# Side-chain changes in a nanobody against a DUF4404 family protein

The starting design is a nanobody of 120 residues, modelled against a helical surface of a DUF4404 family protein from an Anaerolineae bacterium. All structures and effects on binding described here come from computation, not measurement.

Target sequence: MPKQELNDSLKRLQDEIKKTKTESEKQVLLDQLNDQIQQMFDEPEGEHHLSLRERLDEAIIHFKVEHPQLGQALEIAANSLSNTGI

Starting nanobody: QVQLQESGGGLVQAGGSLRLSCAASGSSFTINYAGWYRQAPGKQRELVAAINSKGDTEYANSVKGRFTISRDNAANTVYLQMNSLKPEDTAVYYCNVLVSDPDGRRKDYWGQGTQVTVSS

In silico complex, binder last:
Amino acid sequence: MPKQELNDSLKRLQDEIKKTKTESEKQVLLDQLNDQIQQMFDEPEGEHHLSLRERLDEAIIHFKVEHPQLGQALEIAANSLSNTGI
Amino acid sequence: QVQLQESGGGLVQAGGSLRLSCAASGSSFTINYAGWYRQAPGKQRELVAAINSKGDTEYANSVKGRFTISRDNAANTVYLQMNSLKPEDTAVYYCNVLVSDPDGRRKDYWGQGTQVTVSS
Repeated sequence: MPKQELNDSLKRLQDEIKKTKTESEKQVLLDQLNDQIQQMFDEPEGEHHLSLRERLDEAIIHFKVEHPQLGQALEIAANSLSNTGI
Repeated sequence: QVQLQESGGGLVQAGGSLRLSCAASGSSFTINYAGWYRQAPGKQRELVAAINSKGDTEYANSVKGRFTISRDNAANTVYLQMNSLKPEDTAVYYCNVLVSDPDGRRKDYWGQGTQVTVSS
């Protein structure tokens, strides 16, 4: 199911965020992403998904080199959003 | 379909410079982000530089201050300027791009690789 695959990718991303420690500016970015994803799960009929793909895209570059597993999880989630057509 | 053409590799003395190019061609697309990877014999492929659609960049610590990634969106081309080259930079360099079509669908593409050899 396409929505299940998106939800799985977002949950995996939340797990990678929890494992990651980085500098405080980047940590604020990760915390904000995690909160937005959690709000999507808590209030699925809300508008918490708006601009999530763009925010994920902006985040990828900051983690892709030094945190490759987090970078991969960010990419998978962004691609899943784009390819699911939300 | 998008095709990538890498160029600019070759043999150079330590301390020298090279500029790699990765030209993307095909039907309507935009480049979301691009990266340059390298793979030396017997080693894992590693990401050395990345750039996104806003022009933000990141570099591996081993190349910071020496390599610069850039992009020309009108030409759909990504560059890697490599200065102060060291023998340790010897590797096959691969361009990777994530593209979007007009419907927003995304796909990764990889170049065939270009050899960079730095002699002491």

Residues are numbered sequentially along each chain, not by an antibody scheme. In CDR1, the nanobody's Y33 rests against target I60, K64 and E75, while framework L47 meets target K64 and V65. In CDR2, K54 forms a salt bridge with target E58, and the nanobody's own E58 lies against target I61 and V65. From CDR3, R106 reaches target R53, D57, N79, S82 and N83.

Each step is compared with the reference, meaning the best design so far.

## D56S

Serine in place of aspartate at CDR2 position 56 is predicted to be tolerated. Both side chains only graze target I61, so the negative charge appears to matter little. The starting design remains the reference.

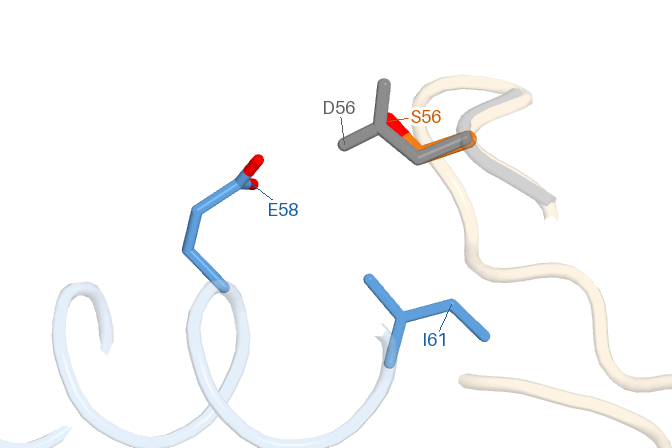
D56S, with the old side chain in gray, the new one in orange, and target E58 and I61 in blue. Only one of the repeated predictions is pictured each time, with dashes for its possible hydrogen bonds; the text counts only contacts that most of the models share.

## R106G

R106G in CDR3 makes the nanobody far less likely to bind, by the model. Although close to the like charge of target R53, the arginine forms a salt bridge with D57, packs against R53, N79 and S82, and makes hydrogen bonds to N79 and S82, plus a backbone one to N83. The glycine variant cannot be placed reliably on the target, which suggests that this side chain is an anchor. Arginine stays.

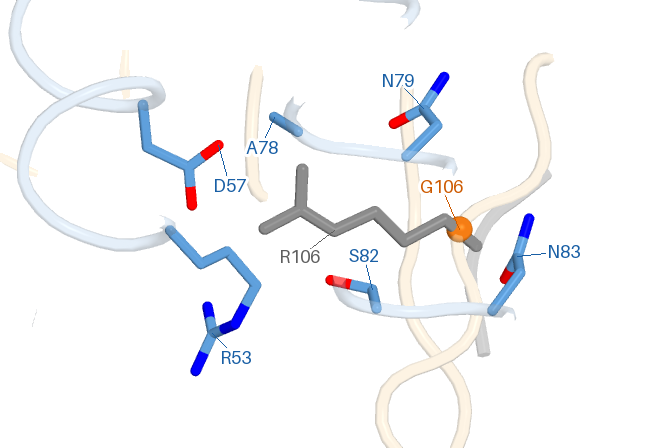
R106G laid onto the earlier design's pose, with target R53, D57, A78, N79, S82 and N83.

## D56M

D56M is predicted to be advantageous. Where aspartate scarcely reaches target I61, methionine packs against both I61 and H62. A long, nonpolar side chain probably covers this patch in a way that neither aspartate nor serine can. The variant becomes the reference.

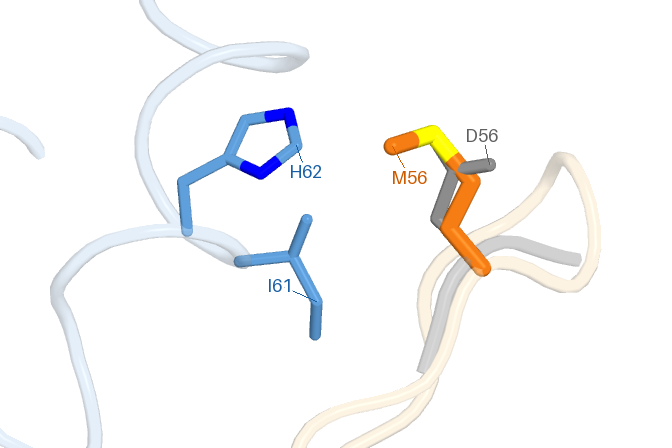
D56M beside target I61 and H62.

## A50I

With A50I in CDR2, the model finds binding more likely. Alanine makes only marginal contact with target I61, whereas isoleucine sits against it, plausibly filling a hydrophobic gap. Elsewhere, nanobody Y33 loses its packing on target K64, and nanobody D108 is no longer near the like charge of target E75, which may also help. I50 is carried forward with M56.

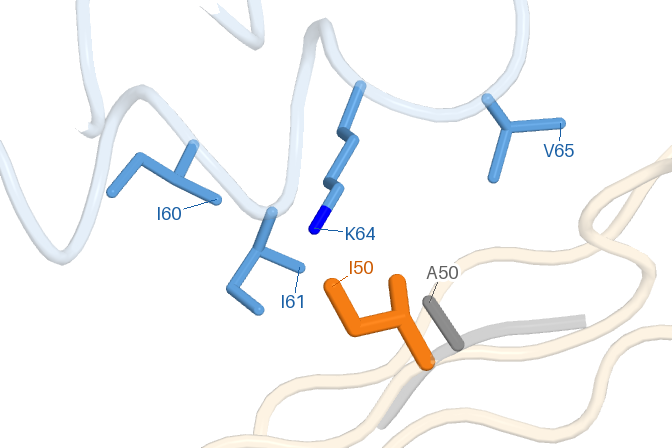
A50I among target I60, I61, K64 and V65.

## G104Y

The CDR3 change G104Y is predicted to be damaging. Glycine lightly brushes target S82 and N83, but tyrosine finds no lasting partner. The salt bridge from nanobody K54 to target E54 and the hydrogen bond from nanobody R106 to target S82 are also lost, so the bulky ring may shift how the nanobody sits. The change is dropped.

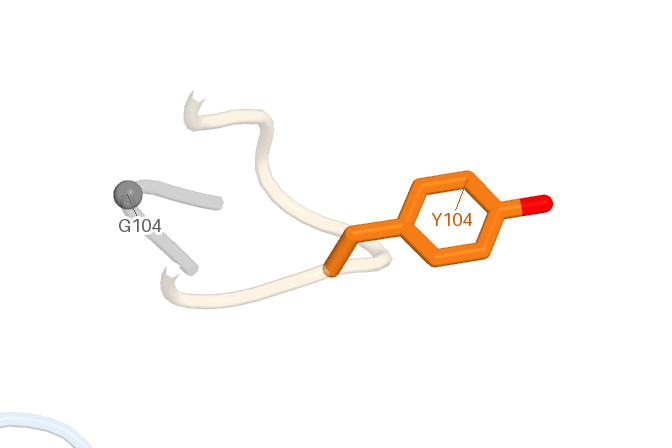
G104Y, with the old binder laid onto the new pose and no target residue near enough to draw.

## G104N

G104N leaves the modelled likelihood of binding about the same. Asparagine keeps the faint contacts with target S82 and N83 and adds an equally faint one with R53. Glycine thus seems dispensable when its replacement is modest in size, but the reference is unchanged.

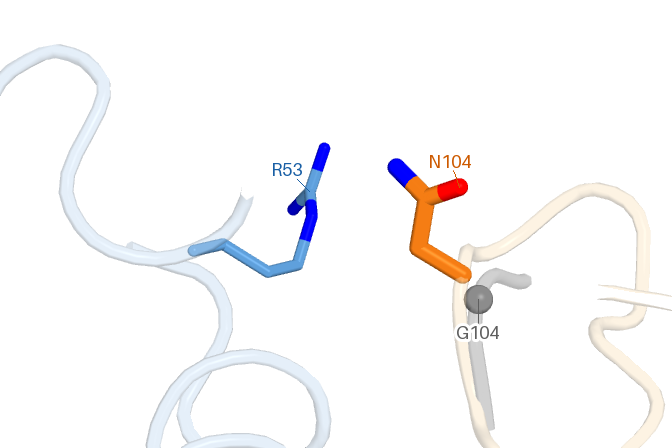
G104N near target R53.

## K54R

Exchanging one positive residue for another, K54R in CDR2 is predicted to be tolerated. Lysine in the reference forms salt bridges with target E54 and E58, while arginine keeps only the one with E58. That pairing may be enough at this acidic patch. Lysine is retained.

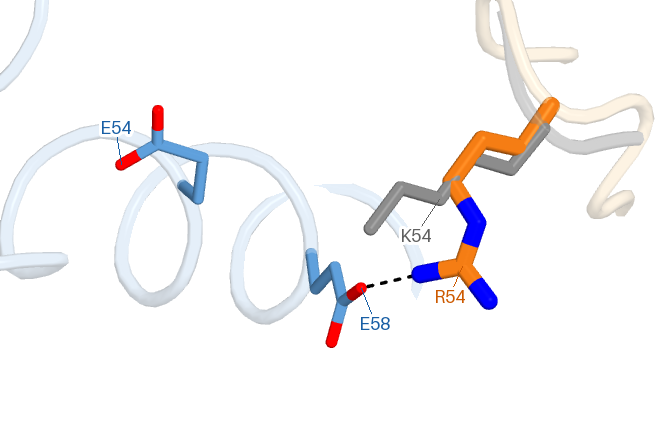
K54R with target E54 and E58.

## L98H

By the model, L98H in CDR3 makes the design far more likely to bind. Leucine skims target N79, and histidine instead skims K64 and E75. A polar ring may suit these charged neighbours better, but such light contacts do not explain the size of the gain. H98 joins I50 and M56 in the reference.

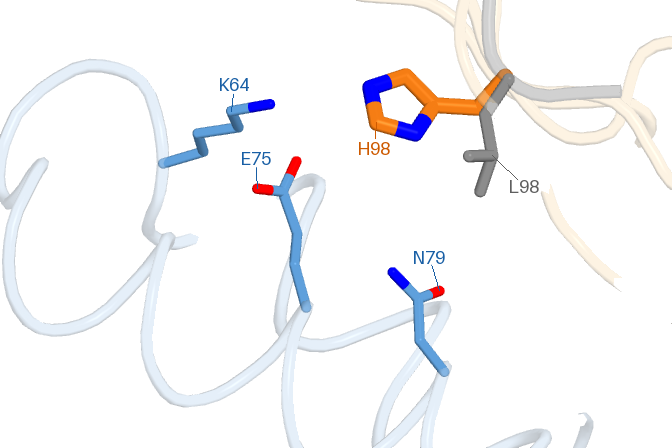
L98H with target K64, E75 and N79.

## P102Y

P102Y is predicted to be neutral. Neither proline nor tyrosine at this CDR3 position holds a consistent contact with the target, which probably accounts for the indifference. The reference keeps proline.

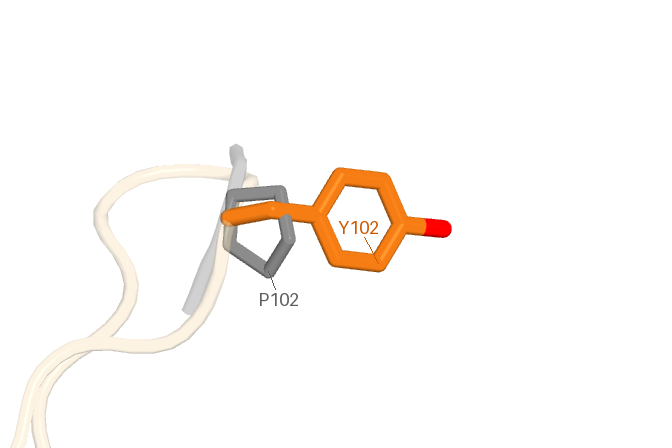
P102Y, with no target residue close enough to be shown.

## T57M

A design carrying T57M in CDR2 is about as likely to bind as the reference, by the model. Methionine, like threonine, only grazes target I61, without the packing it achieves at neighbouring position 56. The change is not kept.

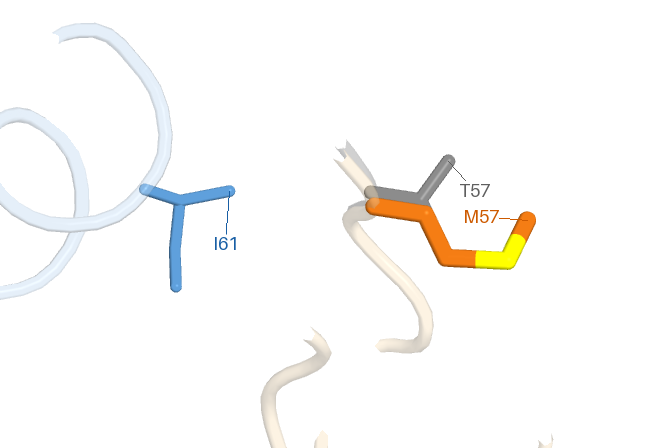
T57M beside target I61.

## Y33R

In CDR1, Y33R is predicted to be damaging. The reference tyrosine packs against target I60 and E75 and hydrogen-bonds to E75. Arginine forms salt bridges with target D57 and E75 and lies against I60, I61 and E75, while nanobody H98 gains a hydrogen bond to E75. These richer contacts do not explain the decline, though an aromatic ring may fit beside the target's isoleucines better than a flexible, charged chain. Tyrosine stays.

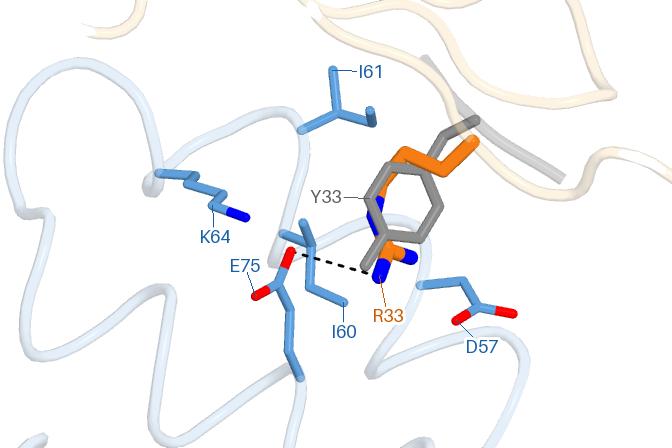
Y33R among target D57, I60, I61, K64 and E75.

## T57Q

The model treats T57Q as tolerated. Glutamine remains at the fringe of target I61, as threonine and methionine do, suggesting that this position contributes little whether polar or nonpolar. The reference stands.

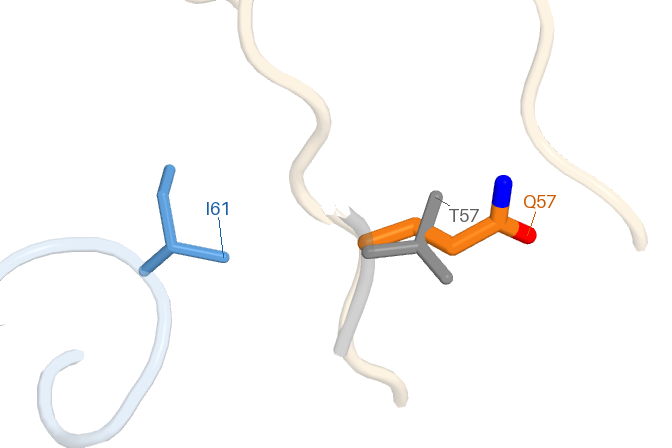
T57Q beside target I61.

## Y33P

Y33P is predicted to be severely damaging. Proline makes only glancing contact with target I60 and I61, giving up the tyrosine's packing and its hydrogen bond to target E75. Its constrained backbone may also distort the end of CDR1. The change is discarded.

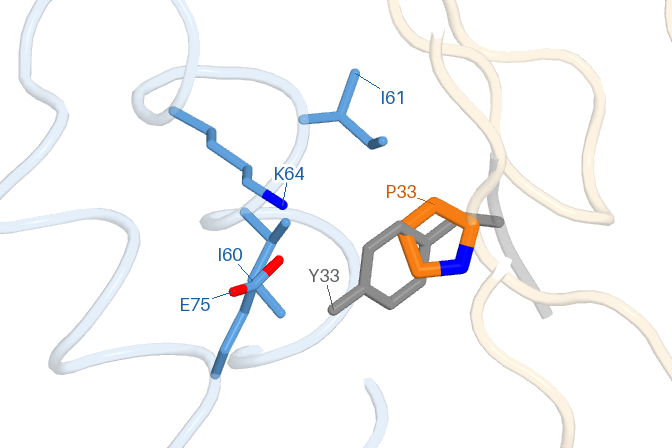
Y33P with target I60, I61, K64 and E75.

## R106Y

With R106Y, binding becomes less likely in the model. Tyrosine still packs against target R53, N79 and S82, and replaces the like-charge encounter with R53 by a hydrogen bond. It lacks the salt bridge to target D57 and the hydrogen bond to S82, however, and those losses appear to outweigh the relief. Arginine is retained.

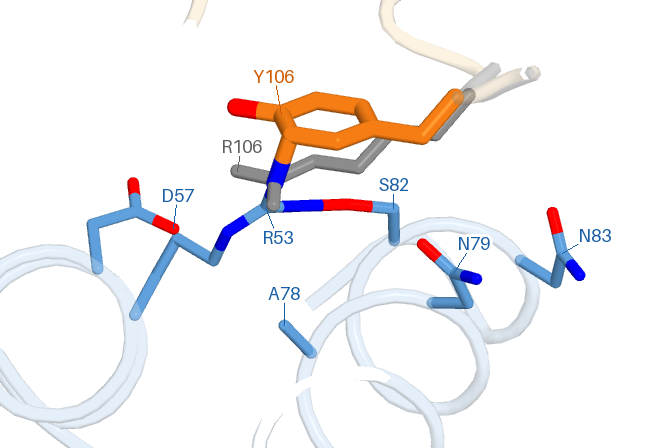
R106Y with target R53, D57, A78, N79, S82 and N83.

## I50A

The reversion I50A is predicted to be strongly damaging. In the current reference, isoleucine packs against target I61 and K64, whereas alanine hardly reaches I61. Together with the earlier A50I step, this supports the inference that nonpolar bulk fills a space here. I50 stays.

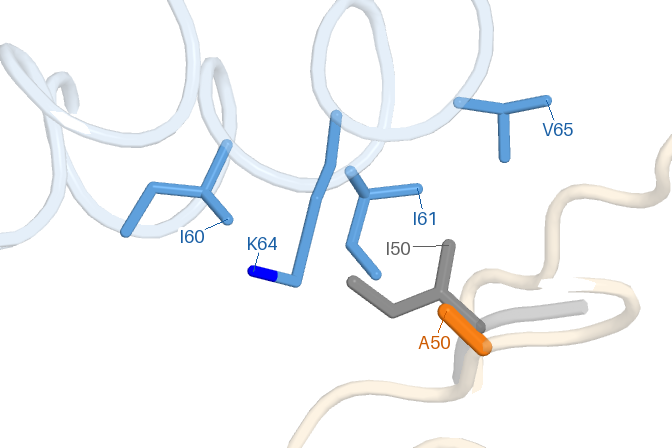
I50A among target I60, I61, K64 and V65.

## Y33S

Y33S leaves the nanobody less likely to bind, by the model. Serine keeps a hydroxyl but has no stable target contact, presumably being too short to reach I60 and E75 as tyrosine does. Nanobody I50 also loses its packing against target K64. The reference is unchanged.

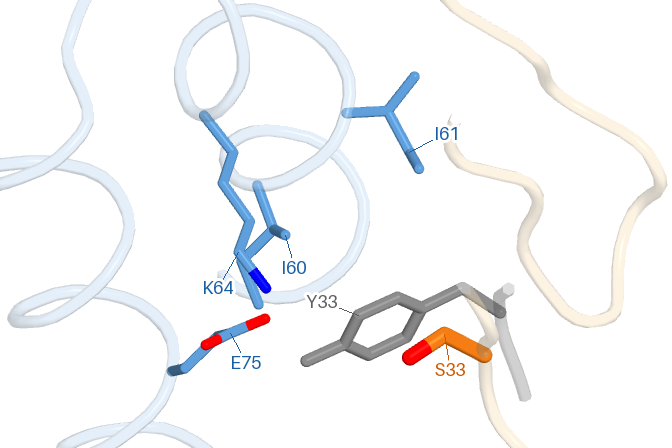
Y33S with target I60, I61, K64 and E75.

## R106N

The predicted effect of R106N is damaging. Asparagine makes a hydrogen bond to target N79 but loses the arginine's packing, its hydrogen bond to S82 and its salt bridge with D57. Nanobody K54 also loses its salt bridge to target E54. A short, neutral side chain seems unable to span this site, and the change is dropped.

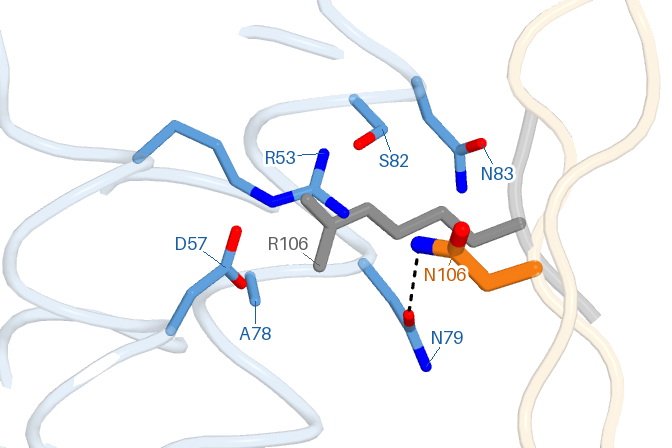
R106N with target R53, D57, A78, N79, S82 and N83.

## A50I/D56M/L98H and the preferences of the target

The best design overall carries A50I/D56M/L98H. By the model it is far more likely to bind than the starting nanobody, and its interface is predicted with confidence.

Final nanobody: QVQLQESGGGLVQAGGSLRLSCAASGSSFTINYAGWYRQAPGKQRELVAIINSKGMTEYANSVKGRFTISRDNAANTVYLQMNSLKPEDTAVYYCNVHVSDPDGRRKDYWGQGTQVTVSS

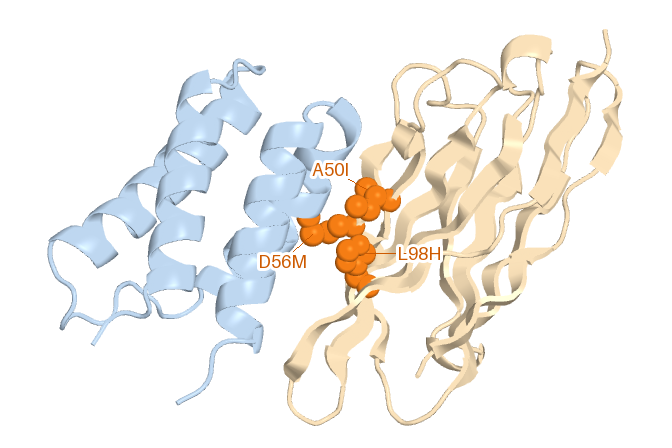
The whole final complex, with the target in pale blue, the nanobody in pale orange and the side chains of A50I/D56M/L98H as orange spheres.

The predictions favor a binder that covers target I61 and its neighbours with sizeable nonpolar side chains. Isoleucine at position 50 meets target I61 and K64, and methionine at 56 meets target E58, I61 and H62. Nanobody N52 and E58 also lie against I61. The framework extends this surface, with L47 against target K64 and V65, and with Y37 and N61 hydrogen-bonded to target K64 and E66 respectively, although no step tests these supporting residues.

Around that patch, the predictions favor tyrosine at 33, which joins packing on target I60 to a hydrogen bond with E75, and arginine at 106, which combines reach along target R53, N79 and S82 with a salt bridge to D57. Either lysine or arginine serves at 54, opposite target E58. Histidine is strongly preferred to leucine at 98, for reasons the contacts leave open.

Nanobody positions 57 and 102 accept the changes tried without benefit, and 104 accepts asparagine. The model disfavors tyrosine at 104, alanine at 50, and every tested replacement of Y33 or R106, above all proline at 33 and glycine at 106. As arginine at 33 shows, added salt bridges do not by themselves improve predicted binding to this target.